# Shaping a minibinder against a GYD family protein

The target is a bacterial GYD family protein: MPHYLQQVAYSQEGWEAIVTDPQNRIEAVRPVIEKLGGRIEAAWFSFGDYDIVVITDMPDNVSAAAIAMAFAAGGACKSVQTTPLISPDEAVQALRKAHECG

The starting binder is a helical minibinder of 94 residues: SERALRYARIMALHLKFVRKALEEGSPEIGFYLFVAYRAWRGALEDYPEYFDREFVEEFLREALRVFDGSNEAIREVFRRYLPRLEEEVRRALS

Here is the predicted structure of the unmutated complex.
């Protein structure tokens, strides 16, 4: 199943909600991801430009995009970046394919 | 401005939760550190004229120093910085 790096930055409204009711909001999205046929492989809070970093397994790009759109539509997130991932073995395979092209 | 006062009121509430967590010995003090780091970084980014930049940057550096440490190390940073963080919010609200 394809892997995706999903990086989420909270909106101002999202921060207000976390401040007023401090709880782990990552668990609130797990059912939505599972309903789309995916799972959370790993999730962390981040001290960088994004507030949450999640690695998801999703059936396809459309399902991964649907998660990002659902986060954006909820109003708690000002941005969501979704990046398809490949394994190190898949990266070697891609390099071998590129060599054959040229 | 109206937006700055709203932000300062939310920061006041945030600091009340931190103080309560310290008094109760909350095992989730690390989550409060994450929230504090993000909130005070946002305060400098969006409302830099309302807060003492050098002081807030010092707190942010200390938060990063202890984020992966023990809960007690995190509590000590909060105990050290909380009175002045509360003063920063009071001044912004005045």
């Amino acid at each position: 199943m394809p892997h995706y790096l999903q990086q989420v930055a909270y909106s101002q409204e999202g921060w207000e909600a976390i401040v007023t009711d401090p709880q782990n909001r990552i668990e609130a999205v797990r059912p939505v991801i599972e309903k789309l046929g995916g799972r959370i492989e790993a999730a962390w809070f981040s001290f960088g430009d994004y507030d949450i970093v999640v690695i998801t397994d999703m059936p396809d790009n459309v399902s991964a995009a649907a998660i990002a759109m659902a986060f954006a539509a909820g109003g708690a997130c000002k941005s969501v970046q979704t990046t398809p991932l490949i394994s190190p073995d898949e990266a070697v395979q891609a390099l071998r394919k590129a060599h054959e092209c040229g | 401005s109206e937006r700055a006062l709203r932000y300062a009121r939310i920061m006041a509430l945030h600091l009340k939760f931190v103080r309560k967590a310290l008094e109760e010995g909350s095992p989730e003090i690390g989550f409060y550190l994450f929230v504090a780091y993000r909130a005070w970084r946002g305060a400098l980014e969006d409302y830099p004229e309302y807060f003492d930049r050098e002081f807030v940057e010092e707190f942010l550096r200390e938060a990063l120093r202890v984020f992966d440490g023990s809960n007690e190390a995190i509590r000590e940073v909060f105990r050290r910085y909380l009175p002045r963080l509360e003063e920063e919010v009071r001044r912004a609200l005045s």

The site on the target includes a helix carrying Q12, W15, E16 and V19, followed by a loop with P22 and R25. Nearby, a second loop, S46 to Y50, runs between the strand residues F45 and D51.

All structures and binding effects here are computed, and it would take experiments to confirm them. Each design makes one mutation in the running best, initially the starting binder, which has no reliably predicted placement on the target.

## The binder's first and second helices

R38K, in the binder's second helix, leaves predicted binding about the same. Lysine keeps the positive charge, but neither version docks convincingly, so there are no contacts to compare. R38 stays.

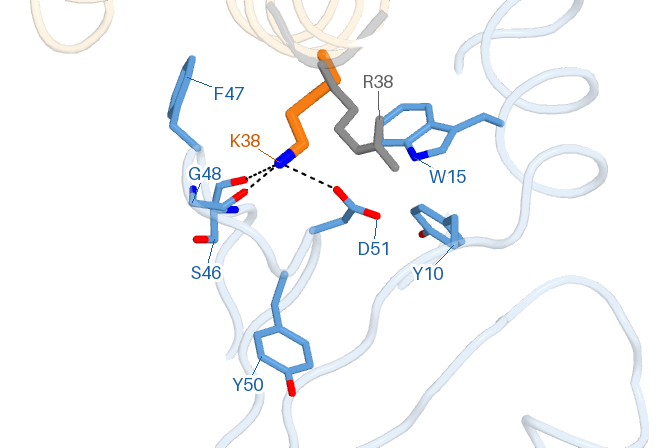
R38K near target W15, S46, G48 and D51, with the old side chain gray, the new one orange and target residues blue. Only one of the repeated predictions is pictured each time, with dashes for its possible hydrogen bonds; the text counts only contacts that most of the models share.

F34N, on the same helix, is predicted to bind worse, and F34 is retained. A small polar amide replaces an aromatic ring, though with both placements uncertain, contacts cannot explain the loss.

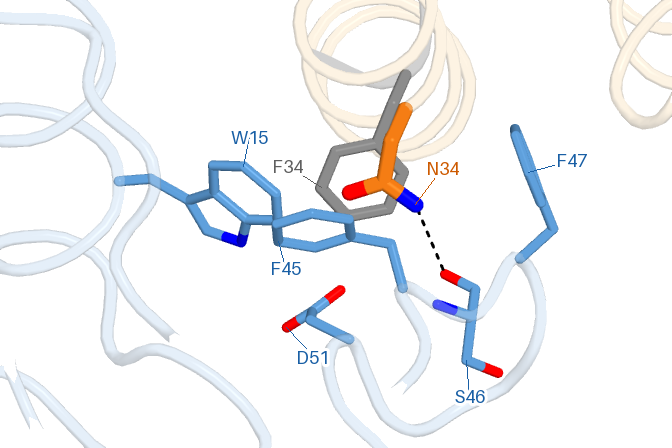
F34N beside target W15, F45, F47 and D51.

F17N, in the first helix, comes out ahead in the prediction and becomes the running best. The binder now settles into a defined position, with N17 hydrogen bonding to the backbone of target V19. An amide can satisfy an exposed backbone group as phenylalanine cannot, which may explain the gain.

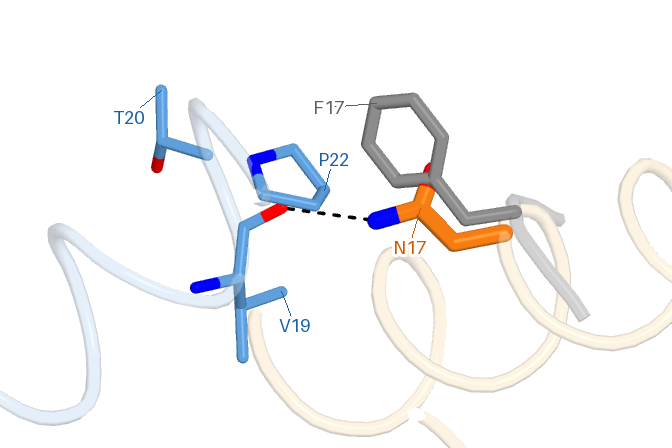
F17N beside target V19, T20 and P22.

R38F brings a large predicted loss and is dropped. Arginine lies against target W15, whereas the phenylalanine version has no dependable docking. A rigid ring seems a poor substitute for a long, flexible chain with a charged tip.

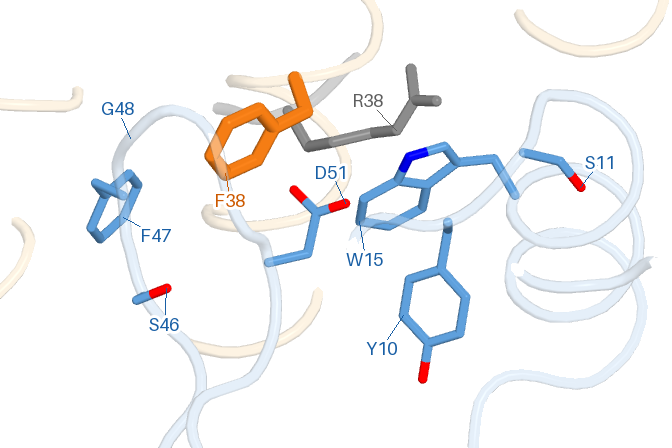
R38F among target Y10, W15, S46, G48 and D51.

N17V is predicted to diminish binding, so N17 stays. Valine touches target P22 instead of bonding to the V19 backbone. Elsewhere, binder F31 picks up target Q23 while binder I10 loses target W15. The new packing apparently fails to repay what is given up.

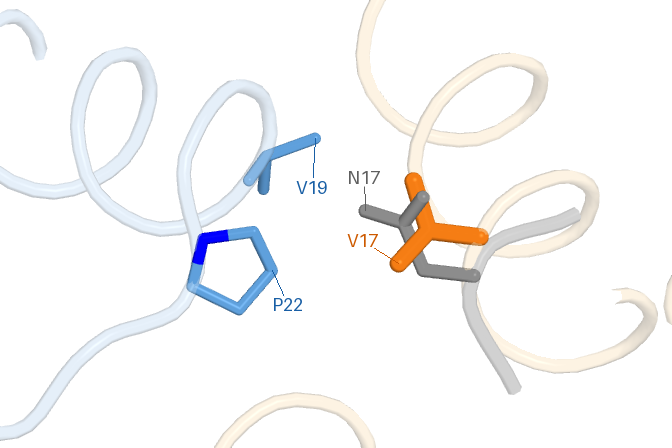
N17V next to target V19 and P22.

With R41M, in the second helix, the modelled interface deteriorates. Arginine donates a hydrogen bond to the backbone of target G48, while methionine, which has no side-chain donor, finds no lasting contact. R41 is kept.

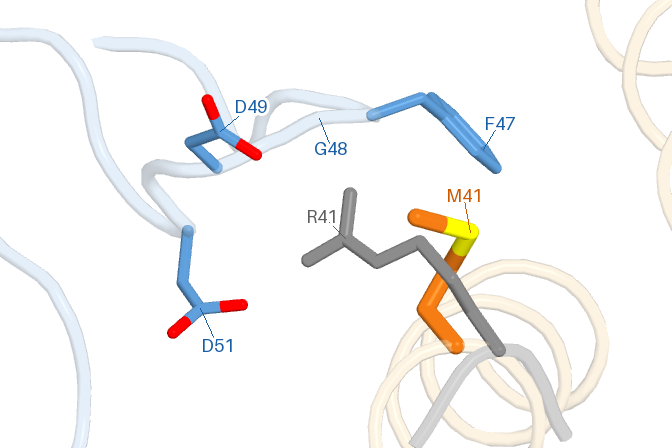
R41M near target F47, G48, D49 and D51.

N17W comes out far behind in the prediction and is discarded. The bond to the target's V19 backbone disappears, along with any clear placement of the binder. Since phenylalanine also leaves docking uncertain, this position probably lacks room for large rings.

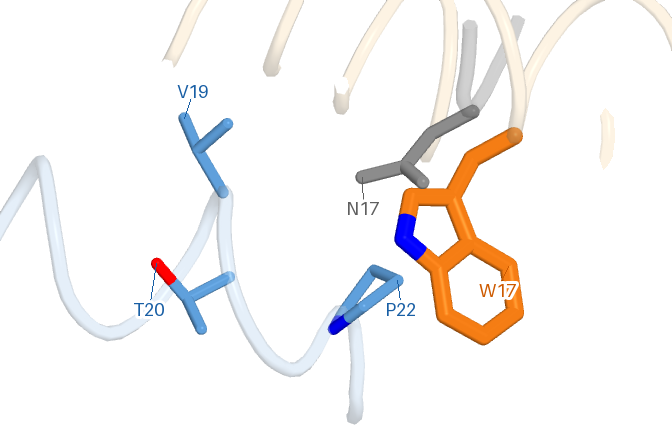
N17W beside target V19, T20 and P22.

## Around the target's F45 and F47

F34L is a predicted loss, leaving the running best unchanged. Phenylalanine spreads across target Y10, F45, S46 and D51, whereas leucine meets F45 and F47. Hydrophobic character alone seems insufficient to replace a broad, flat ring here.

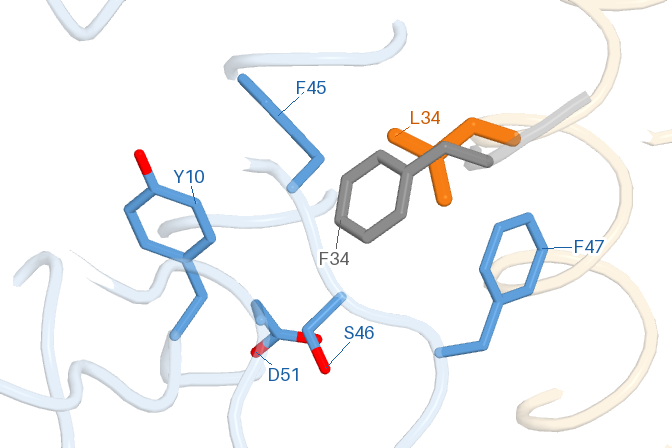
F34L among target Y10, F45, S46, F47 and D51.

F67H, in the third helix, comes out level in the prediction and is not adopted. Either ring rests against target F47. Binder R38 also ends up near the similarly charged target K78, with no evident net cost.

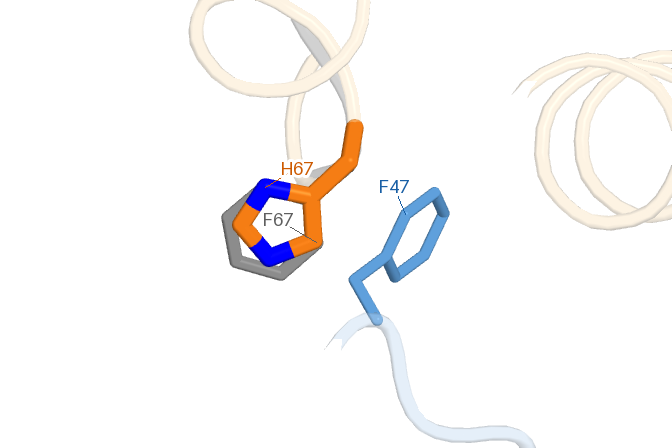
F67H next to target F47.

F31L, in the second helix, is predicted to bind worse, so F31 remains. Phenylalanine nestles against target I18, P22 and F45, while leucine holds no consistent contact, perhaps because it cannot reach across this hydrophobic patch.

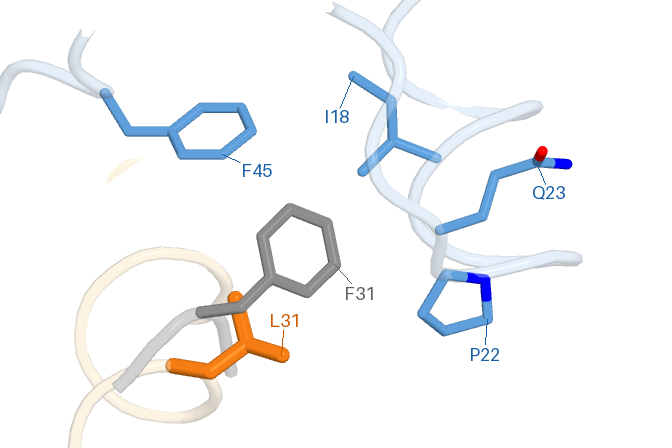
F31L near target I18, P22, Q23 and F45.

F34W is predicted to boost binding and joins F17N in the running best. Tryptophan keeps the packing with target F45 and D51, trades Y10 for F47, and hydrogen bonds to the backbone of S46, which phenylalanine only leans on. Binder Y47 also gains a hydrogen bond to target Q12. The indole plausibly suits this spot by offering both a wide face and an NH donor.

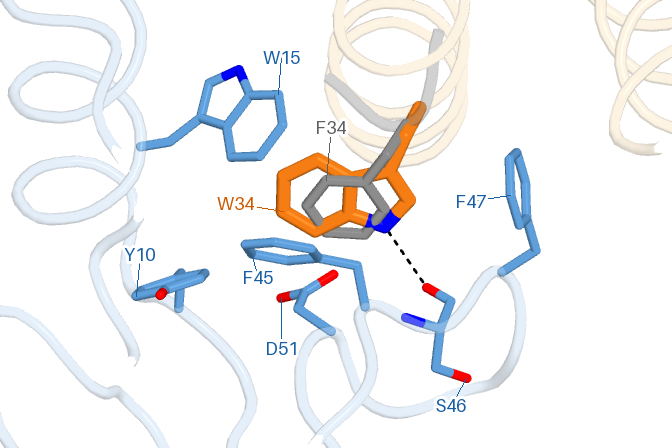
F34W among target Y10, F45, S46, F47 and D51.

## Along the target's helix

H14W, in the binder's first helix, is predicted to bind far worse, and H14 stays. Histidine sits against target V19, but with tryptophan the binder has no trustworthy placement. The larger ring may crowd the facing helices.

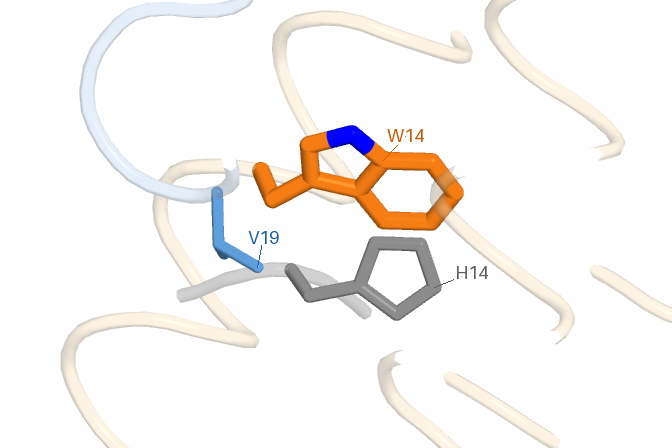
H14W beside target V19.

With A39L, in the second helix, the modelled interface improves, and the mutation is carried forward. Both side chains contact target W15, but their neighbours shift. Binder W34 now reaches target I52, and binder R38 exchanges its hydrogen bond to the target's Y10 backbone for bonds to the S46 and G48 backbones. Leucine may fill the space beside W15 more fully and help seat the helix.

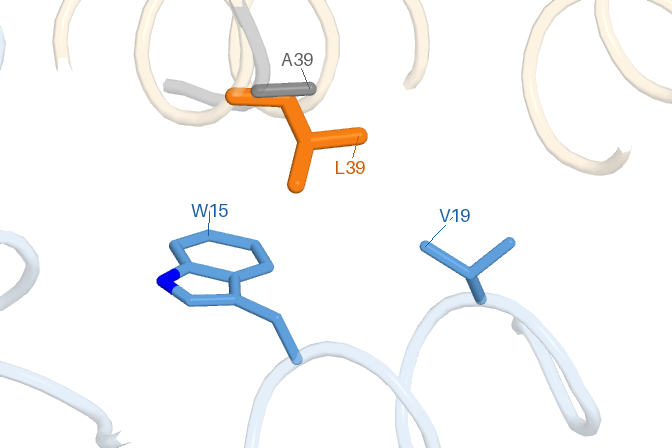
A39L near target W15 and V19.

## The aromatic face of the second helix

W34V comes out behind in the prediction, so W34 is retained. Valine still touches target F45 and F47, but gives up packing with W15, D51 and I52, as well as hydrogen bonds to the S46 and D51 backbones. Together with the asparagine and leucine results, this suggests a preference for a large aromatic side chain.

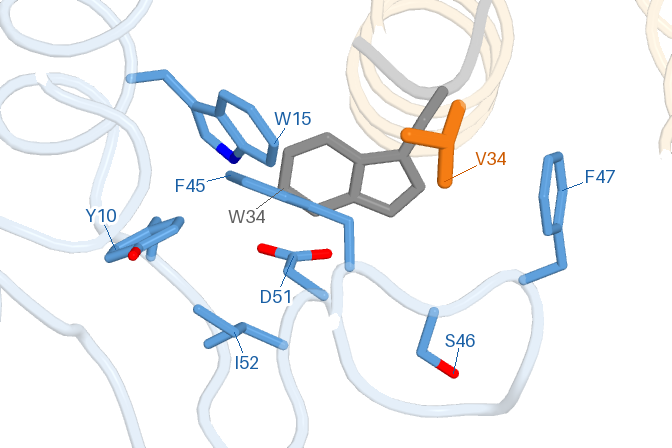
W34V among target W15, F45, S46, F47, D51 and I52.

F31V is predicted to diminish binding and is set aside. In this running best, phenylalanine contacts target P22, R25 and F45. Valine has no stable partner, and binder W34 loses target I52. As with leucine, shorter reach is a likely cause.

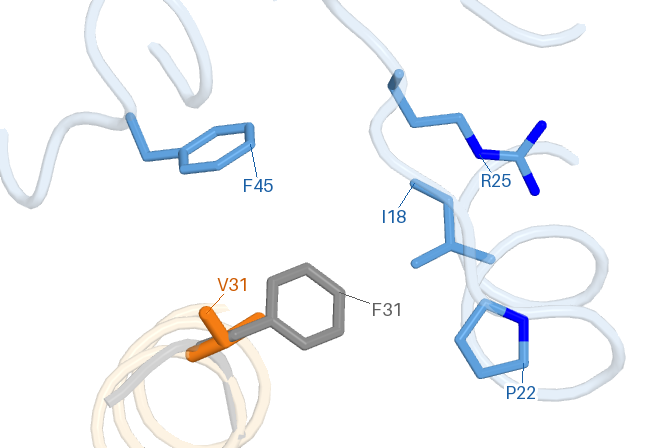
F31V near target I18, P22, R25 and F45.

## The polar edges

R6H, in the first helix, gives a predicted loss, and R6 stays. A salt bridge with target E16 becomes a hydrogen bond from the shorter, mostly neutral histidine. Binder W34 also loses target I52, while binder R38 loses its bond to the target's S46 backbone and its packing with D51. The salt bridge may help steady the wider interface.

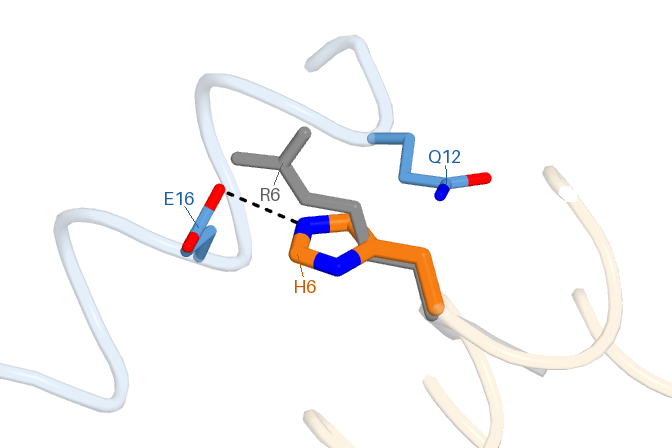
R6H beside target Q12 and E16.

E28D, in a binder loop, makes little difference to predicted binding and is not taken up. Glutamate forms a salt bridge with target R25, while the shorter aspartate keeps no regular contact. This pairing seems dispensable, possibly because water competes for the charges.

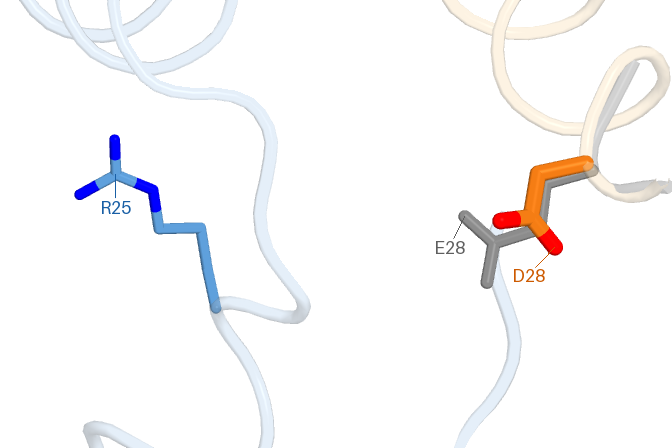
E28D next to target R25.

Y37R, in the second helix, is predicted to bind worse, so Y37 remains. Both residues lie against target F47 and hydrogen bond to its backbone, but other contacts fall away. Binder F31 leaves target F45, and binder R38 and R41 lose bonds to the target backbone at S46 and F47, respectively. Another positive charge beside these arginines may unsettle the helix's position.

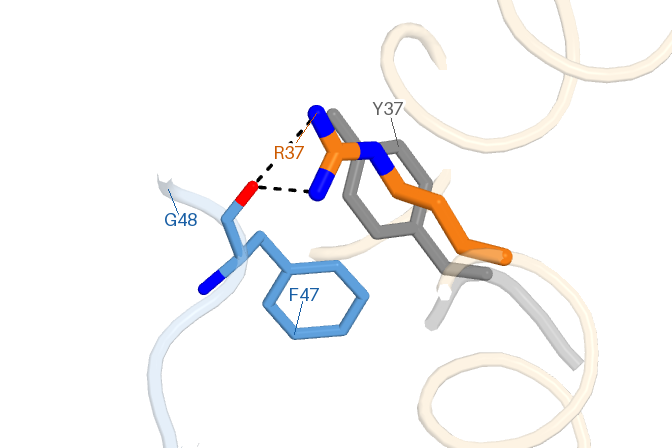
Y37R beside target F47 and G48.

## The whole interface

The best design overall carries F17N, F34W and A39L. It is predicted to bind far better than the start, with a confidently modelled interface.

Its sequence is: SERALRYARIMALHLKNVRKALEEGSPEIGFYLWVAYRLWRGALEDYPEYFDREFVEEFLREALRVFDGSNEAIREVFRRYLPRLEEEVRRALS

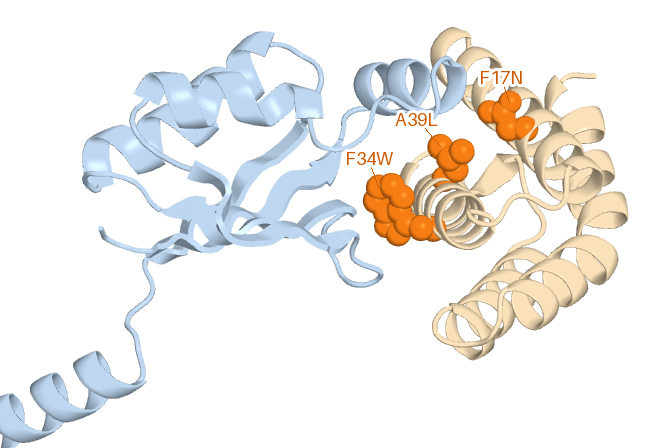
The final complex, with the target pale blue, the binder pale orange and side chains that differ from the start as orange spheres.

The predictions favor an aromatic centre on the binder's second helix. Tryptophan at 34 covers the target's F45 and F47 patch while bonding to nearby backbone, phenylalanine at 31 spans target P22 and F45, and tyrosine at 37 engages target F47. Beside them, leucine at 39 suits target W15 better than alanine does.

Around that centre, they favor polar side chains that reach the target's backbone and acidic residues. These are asparagine at 17 for the V19 backbone, arginines at 38 and 41 for the S46 to G48 backbone and the charges of D51 and D49, and arginine at 6 for E16. Binder positions 28 and 67 appear to tolerate the similarly shaped replacements tried.

The models argue against shrinking the binder's rings at 31 and 34, removing the charge at 6 or 41, or placing arginine at 37. They argue most strongly against tryptophan at 14 or 17 and phenylalanine at 38.